# A nanobody against Listeria PstB 2

The target is the phosphate import ATP-binding protein PstB 2 from Listeria innocua serovar 6a.

Target sequence: MLTKKPEINTILQTTPDPHSLPAAMATEDLHVYYGDNHAIKGVDLTFPENKVTALIGPSGCGKSTYLRALNRMNDEIDGCRMEGQILYDGININRKEVDLYNVRKEIGMVFQKPNPFTKSIYENVAFGLKRHGMKNKKEIMERVEKSLRRAALWDEVKDDLGKSALSLSGGQQQRLCIARAVAMQPKVLLLDEPASALDPISTSKIEDLINELKNKYTIIIVTHNMQQAARVSDYTSFFYLGEVVEFSGTSELFTNPQEKQTEDYISGNFG

Starting nanobody, numbered sequentially along the chain: EVQLVESGGGLVQAGGSLRLSCVASGISLKHLLLAWYRQPPGNERDWVATIDGDYTDYADSVKGRFTVSRDNAKNTLYLQMNSLEPEDTATYYCWDQFTNIWGQGTLVTVSS

Backbone model:
Amino acid sequence: MLTKKPEINTILQTTPDPHSLPAAMATEDLHVYYGDNHAIKGVDLTFPENKVTALIGPSGCGKSTYLRALNRMNDEIDGCRMEGQILYDGININRKEVDLYNVRKEIGMVFQKPNPFTKSIYENVAFGLKRHGMKNKKEIMERVEKSLRRAALWDEVKDDLGKSALSLSGGQQQRLCIARAVAMQPKVLLLDEPASALDPISTSKIEDLINELKNKYTIIIVTHNMQQAARVSDYTSFFYLGEVVEFSGTSELFTNPQEKQTEDYISGNFG
Amino acid sequence: EVQLVESGGGLVQAGGSLRLSCVASGISLKHLLLAWYRQPPGNERDWVATIDGDYTDYADSVKGRFTVSRDNAKNTLYLQMNSLEPEDTATYYCWDQFTNIWGQGTLVTVSS
């Protein structure tokens, strides 16, 4: 006798194939050269919307070069050229006619070393708003507060917005840089080793912040810290010598890697 | 290797003019957010001017007297300083947000 609705149908929690999800960004056959140096060697990746994707690998493997390609910051480096496609919402932005100011507004970036302006906390967050034409002081202040709250910094600085950003700790400066980026309301946020220069307490705060931000943003993070990648990301890509060796759900990559080279790197046996 | 090198500083009498230059190597300034800062003797470094594409902005103390500009062909950032006052005496630095690199500075002294 057959039952029509099995009551014990346990749905195993697995990370979906990243190619089965809507992509905020992707690259197809991406190459990056610094003069004669072929730094990125035909990389295909997809970045699902509102997920965190981590890029890991040894020093010099190309992960930061690849990250900077995504909003075309590499265009500013002498001798750097890029071939292939960089897709943002399905549109190839690796074309000369693309307006780089709009690309970089839509795809924000936070650098490894905090780079606040030598200006007040308020002015650091307000800069992009004013640069892009916002003039109403009340509207700017509302956006500044919202951005500082989103970066988990408001309660620490709300009584000192006129104070120099350089008086902040390194961890606070990095959260200020995040607030500055999110004030522009980007769709994608690129994080280039955002906690590598920070103490463990500040690192924990940045990781907690990433977990909160992923509900609103698509996040791509470069890190050499495998434990950080495991804690914050939904998907992980392992880079080696300018190539992607493996790309999968983060739990699967760290617990059941499919490539020997990935397994060796995670276990510390690669060399 | 990325470098920023300021030049054009010197001694000038009040009311005079100077043009500072910041020559970049290793990067293109064309699409970068760039700024001039100054550090008066014994004081903290203060923001002077910013340029980002066609957008420019100035500190209130220099507005109307200083003009920031960029020559992409020479990969050089400029600060034209007019109607100089003794309070403008400082070491002037250029800065690039992308690399977060500072130049070594050029000293401007304005005598009364």
């Amino acid at each position: 006798m057959l039952t029509k609705k099995p009551e014990i149908n346990t749905i195993l929690q697995t990370t979906p194939d990243p190619h089965s999800l809507p992509a905020a960004m992707a690259t197809e056959d991406l190459h990056v050269y610094y003069g004669d140096n072929h730094a990125i060697k035909g990389v295909d990746l997809t970045f699902p919307e509102n997920k965190v994707t981590a890029l890991i690998g040894p020093s010099g493997c190309g992960k930061s070069t690849y990250l900077r390609a995504l909003n075309r910051m590499n265009d500013e480096i002498d001798g750097c050229r890029m071939e292939g496609q960089i897709l943002y919402d399905g549109i190839n932005i690796n074309r000369k006619e693309v307006d780089l100011y709009n690309v970089r507004k839509e795809i924000g970036m936070v650098f490894q070393k905090p780079n606040p302006f030598t200006k007040s906390i308020y002015e650091n967050v307000a800069f992009g708003l004013k640069r892009h034409g916002m003039k109403n002081k009340k509207e700017i202040m509302e956006r500044v507060e919202k951005s500082l709250r989103r970066a988990a910094l408001w309660d620490e600085v709300k009584d000192d917005l006129g104070k120099s950003a350089l008086s902040l700790s390194g961890g606070q400066q990095q959260r200020l840089c995040i607030a500055r980026a999110v004030a522009m309301q980007p769709k994608v946020l690129l994080l280039d080793e955002p906690a590598s220069a920070l103490d463990p307490i500040s690192t924990s705060k940045i990781e907690d912040l990433i977990n909160e931000l992923k509900n609103k943003y698509t996040i791509i993070i470069v890190t050499h810290n495998m434990q950080q990648a495991a804690r914050v990301s939904d998907y992980t890509s392992f880079f080696y010598l300018g190539e992607v060796v493996e790309f999968s759900g983060t739990s699967e990559l760290f617990t059941n890697p499919q490539e020997k080279q990935t397994e060796d790197y995670i276990s510390g046996n690669f060399g | 290797e990325v470098q920023l090198v300021e030049s054009g500083g010197g001694l000038v009498q009040a009311g005079g003019s100077l043009r500072l230059s910041c020559v970049a190597s290793g990067i293109s300034l064309k699409h970068l957010l760039l700024a001039w800062y100054r550090q008066p003797p014994g004081n903290e470094r203060d923001w002077v001017a910013t340029i980002d594409g066609d957008y420019t902005d100035y500190a209130d103390s220099v507005k109307g007297r200083f003009t920031v500009s960029r020559d992409n062909a020479k990969n050089t950032l400029y600060l034209q300083m007019n109607s100089l006052e003794p309070e403008d005496t400082a070491t002037y630095y250029c800065w690039d947000q992308f690399t977060n690199i500072w130049g070594q500075g050029t000293l401007v002294t304005v005598s009364s």

All structures and binding effects described here are computed predictions, not laboratory measurements.

## Backbone contacts with target Y101 and D78

The first design makes the replacement G53->I in CDR2, where the glycine backbone forms a hydrogen bond to target Y101. Predicted binding is far weaker than for the starting nanobody, which remains the template, the best design so far on which each new one is built. The variant has no reliable placement on the target. A branched side chain may crowd this spot, or the loop may need a backbone shape that glycine adopts more easily.

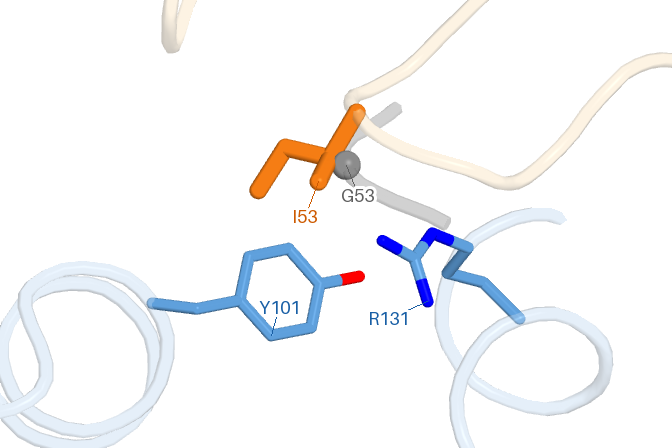
G53->I near target Y101 and R131, with the old side chain in gray, the new one in orange and target residues in blue. Throughout, dashed lines are the polar contacts of just the one model drawn; only those that persist from model to model count as bonds in the text.

In CDR1, G26->S replaces a glycine whose backbone hydrogen bonds to target D78, including to its main chain. The replacement is predicted to be neutral and is not kept. Serine makes the same bonds, which probably explains the result: they use backbone atoms, and the added hydroxyl finds no partner on the target.

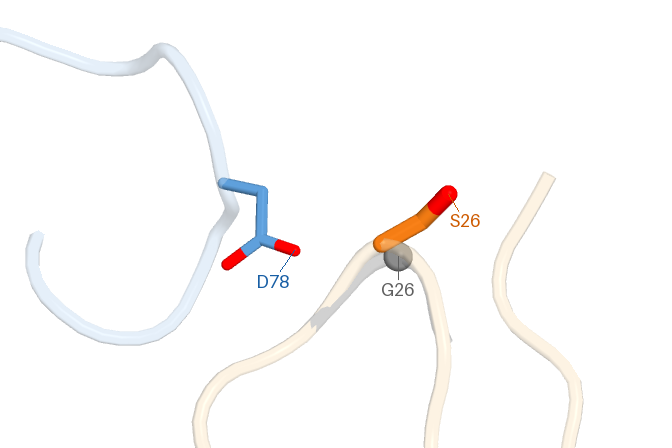
G26->S beside target D78.

## Side chains facing target E76, N115 and R131

H31->K changes a CDR1 histidine that hydrogen bonds to target E76 and rests against E76, L100 and Y101. Predicted affinity falls sharply, and the template keeps its histidine. No dependable complex emerges. Although lysine might seem a natural partner for glutamate, its long, flexible chain may be a poor substitute for a compact ring that packs and hydrogen bonds at once.

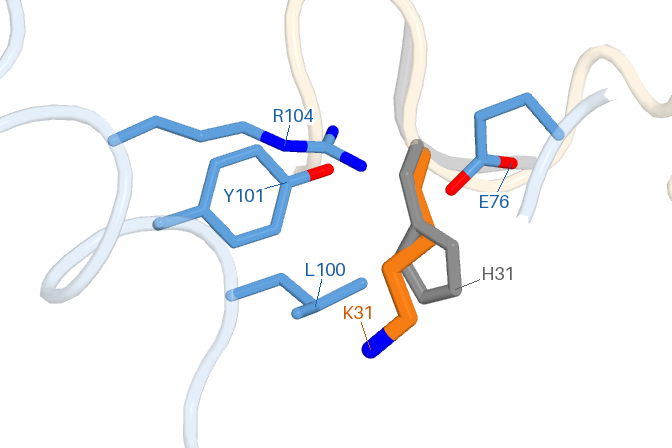
H31->K with target E76, L100, Y101 and R104.

The next design combines Y55->F in CDR2 with Q97->L in CDR3. The tyrosine lies against target F127, K130 and R131, while the glutamine backbone hydrogen bonds to target N115. The pair comes out ahead in the prediction and becomes the template.

Binder F55 retains the tyrosine's neighbors, so the hydroxyl appears dispensable. Binder L97 keeps the backbone bond and now also packs against target N115. The gain could come from that packing, from a less polar ring beside target F127, or from both, since neither replacement is tried alone.

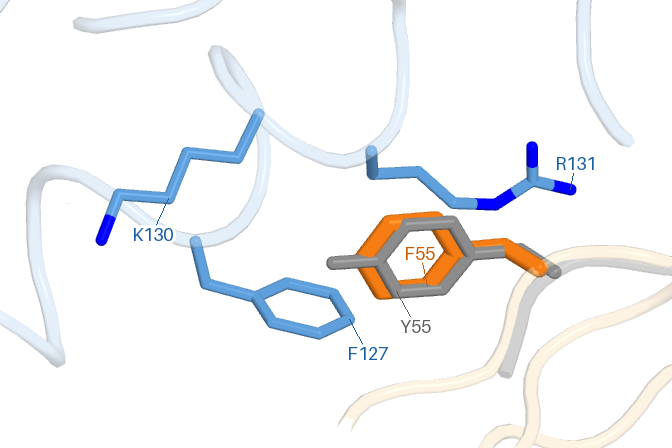
Y55->F against target F127, K130 and R131.

F55->D exchanges that ring, still in contact with target F127, K130 and R131, for a short acidic side chain. The predicted effect is strongly negative, and F55 stays. The variant's position on the target is uncertain. Despite the positive charges nearby, this site probably rewards nonpolar surface, which can cover both a phenyl ring and the hydrocarbon stems of lysine and arginine.

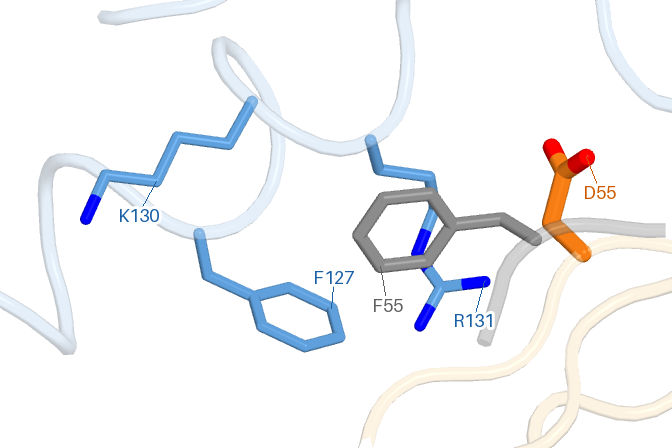
F55->D with target F127, K130 and R131.

Also in CDR2, D52->G removes a side chain that lies against target R131 and forms a salt bridge with it, at a position whose backbone hydrogen bonds to the same arginine. This design comes out far behind in the prediction and is set aside. It yields no trustworthy binding geometry. Loss of the charge pair and its packing is a plausible cause, though a second glycine next to binder G53 could also loosen the loop.

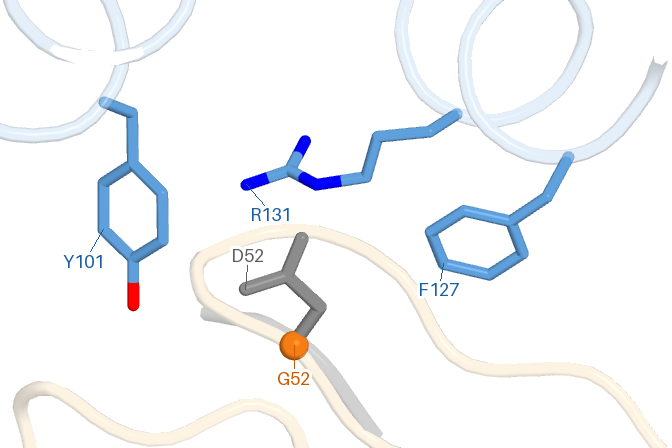
D52->G, with the variant laid onto the earlier design's pose, near target Y101, F127 and R131.

## Around target K119 and the E76 to D78 segment

D57->W puts a large aromatic group in place of a CDR2 aspartate that only grazes target K119. It is predicted to be strongly deleterious, leaving the template unchanged. The nanobody now sits differently, with the tryptophan against target Y34, G35, I77 and G79 and hydrogen bonded to the backbone of target D78. These contacts belong to another arrangement, so they are not additions to the original interface, where the bulky ring may fit poorly.

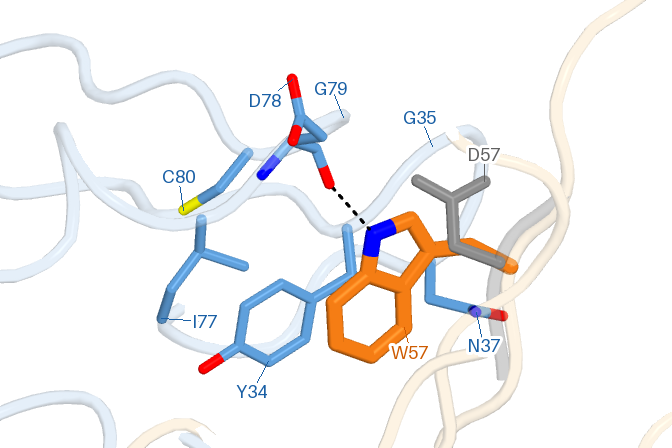
D57->W, with the old binder laid onto the new pose, among target Y34, G35, N37, I77, D78, G79 and C80.

H31->D returns to the histidine that bonds to target E76 and touches L100 and Y101. Predicted binding is much weaker, so H31 is retained. The complex is too uncertain to show contacts, but an aspartate would be expected to repel target E76. Because lysine also fares badly, charge alone is an unlikely explanation, and the histidine's shape probably matters.

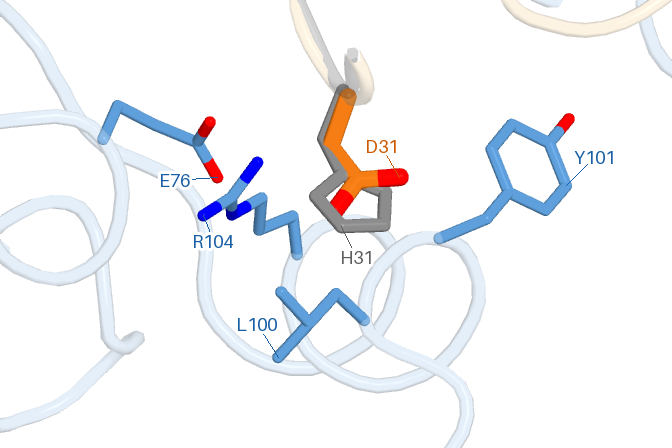
H31->D with target E76, L100, Y101 and R104.

With D57->E, the binder aspartate that just reaches target K119 grows by one methylene group. Predicted affinity rises, and this design becomes the template. The glutamate forms a salt bridge with K119. Since the charge is unchanged, the likely advantage is reach: the longer chain brings the carboxylate close enough to pair with the lysine.

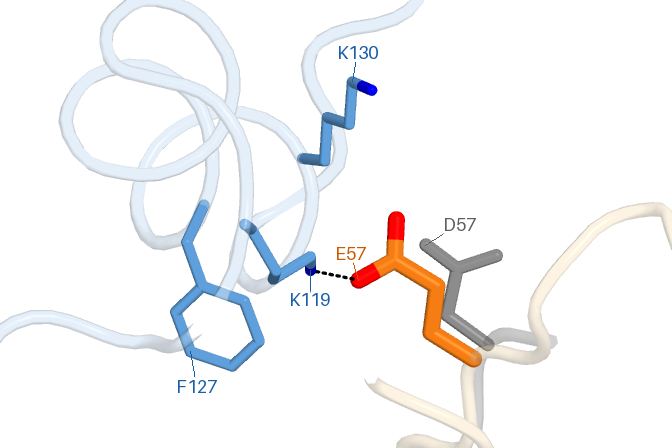
D57->E near target K119, F127 and K130.

In CDR1, S28->Y replaces a serine held to target E76 by a hydrogen bond between their backbones. The predicted effect is positive, and the tyrosine is carried forward. It preserves that bond, lies along target E76, I77 and D78, and adds a hydrogen bond to D78. These gains apparently outweigh losses elsewhere, as binder G26 gives up a backbone bond to target D78 and binder D52 loses a contact with target Y101.

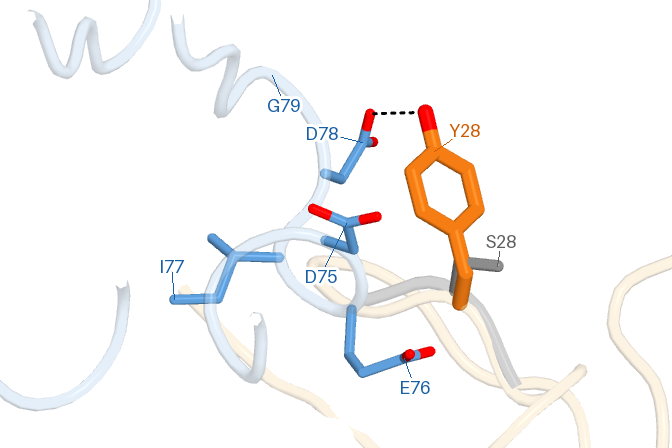
S28->Y alongside target D75, E76, I77, D78 and G79.

## The target's P114 to F117 stretch and its surroundings

Another design pairs G26->R in CDR1 with N100->W in CDR3. The glycine shares a main-chain hydrogen bond with target D78, while the asparagine bonds to the backbone of target P114 and touches N115. Predicted affinity falls steeply, and neither replacement is kept.

No convincing arrangement is found, and the two effects cannot be separated. Tryptophan may be unable to reproduce the small amide's hydrogen bond, or arginine may be too large for a position that accepts serine.

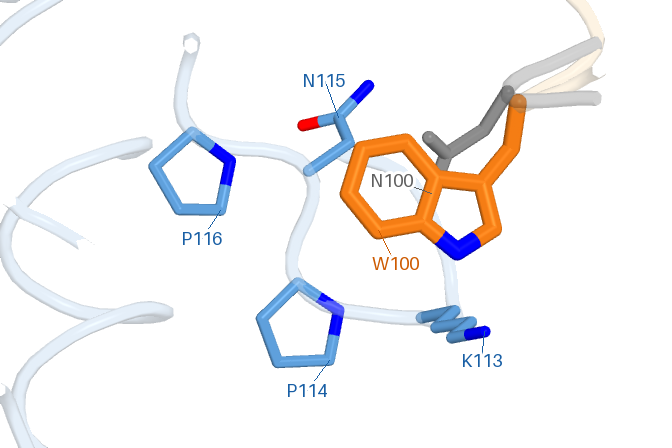
N100->W near target K113, P114, N115 and P116.

L33->V shortens a CDR1 side chain that sits against target F117 and F127. The replacement is predicted to be beneficial and enters the template. Valine touches both rings, and binder W95 gains a contact with target N115. The smaller hydrophobic group may let the neighboring surfaces settle closer together.

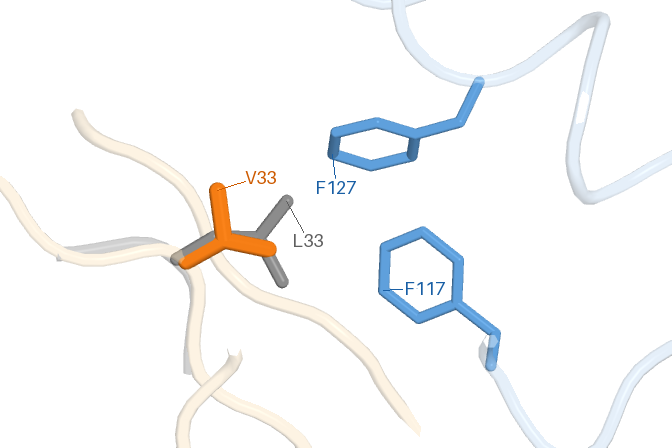
L33->V against target F117 and F127.

## Polar contacts at target E76, R131 and D78

H31->D and D52->Q are next made together. In this template the histidine rests against target E76, L100 and Y101, and binder D52 keeps its packing and salt bridge with target R131. The design comes out behind in the prediction, and the template stands.

Binder D31 places a negative charge close to target E76, while binder Q52 touches R131 without a salt bridge. The bond from binder G53 to target Y101 and the contact of binder W95 with target N115 also disappear. Poorer charge matching at both sites is a reasonable explanation, though the cost cannot be divided between them. The contacts do not explain why this setback is smaller than that of H31->D alone in an earlier template.

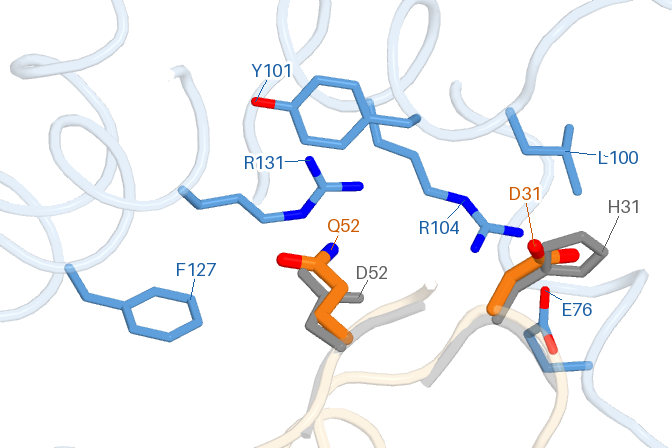
H31->D and D52->Q with target E76, L100, Y101, R104, F127 and R131.

Y28->N substitutes a small amide for the binder tyrosine that covers target E76, I77 and D78, bonding to E76 through its backbone and to D78 through its side chain. Predicted binding is essentially unchanged, and the template keeps Y28.

Asparagine retains both hydrogen bonds but not the packing. Elsewhere, binder H31 gains a backbone bond to target R104, binder D52 touches target Y101 again, and binder E57 forms a salt bridge with target K130, while binder F98 loses contact with target R68. The bond to D78 may matter more than the ring, or these shifts may make up for the lost packing.

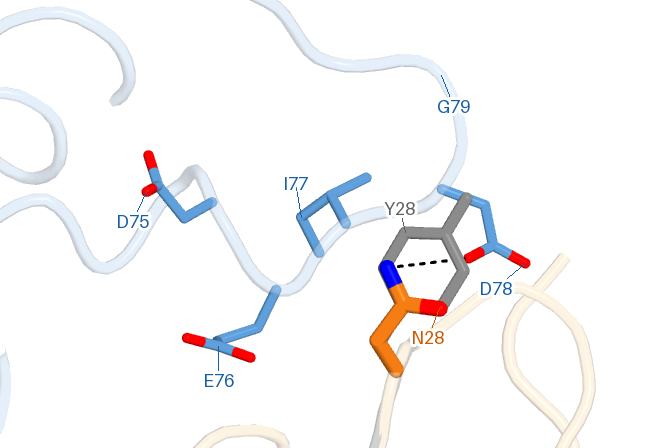
Y28->N alongside target D75, E76, I77, D78 and G79.

## The interface as a whole

The best design carries S28->Y, L33->V, Y55->F, D57->E and Q97->L. Its predicted binding is far stronger than that of the starting nanobody, and its interface is modelled with confidence.

Final sequence: EVQLVESGGGLVQAGGSLRLSCVASGIYLKHLVLAWYRQPPGNERDWVATIDGDFTEYADSVKGRFTVSRDNAKNTLYLQMNSLEPEDTATYYCWDLFTNIWGQGTLVTVSS

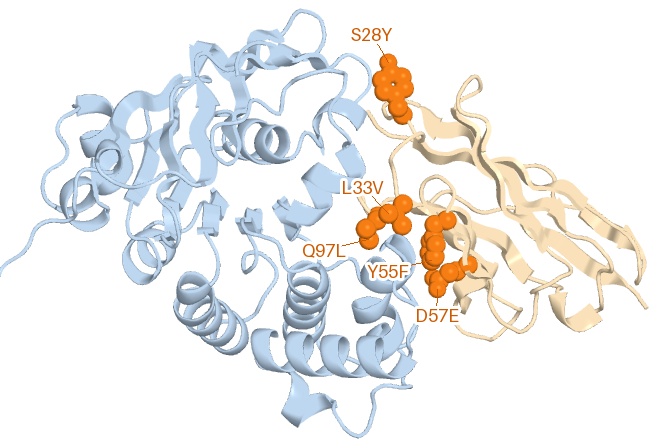
The whole final complex, with the target in pale blue, the binder in pale orange and side chains that differ from the start as orange spheres.

The predictions favor a binder that meets target F117 and F127 with nonpolar groups: a compact valine at binder position 33 and an aromatic ring at 55. The phenylalanine there is favored together with leucine at 97, which rests on target N115. Beside this patch, acidic side chains suit the target's positive charges, with binder D52 paired to R131 and the longer E57 reaching K119.

Along target E76 to D78, the predictions favor a side chain at binder position 28 that can hydrogen bond to D78, whether tyrosine or asparagine. They also favor histidine at 31, and accept glycine or serine at 26. Binder F98 covers target R68, M73, E76, I77 and F111, and binder L32, Y37, W47, T50 and W95 make further contacts, but these positions are never varied, so their preferences are unknown.

In the binder, the predictions argue against lysine or aspartate at 31, glycine at 52, isoleucine in place of G53, aspartate at 55 and tryptophan at 57. They also disfavor the combinations of R26 with W100 and D31 with Q52. Overall, they favor replacements that preserve a position's existing contacts while improving its reach or fit.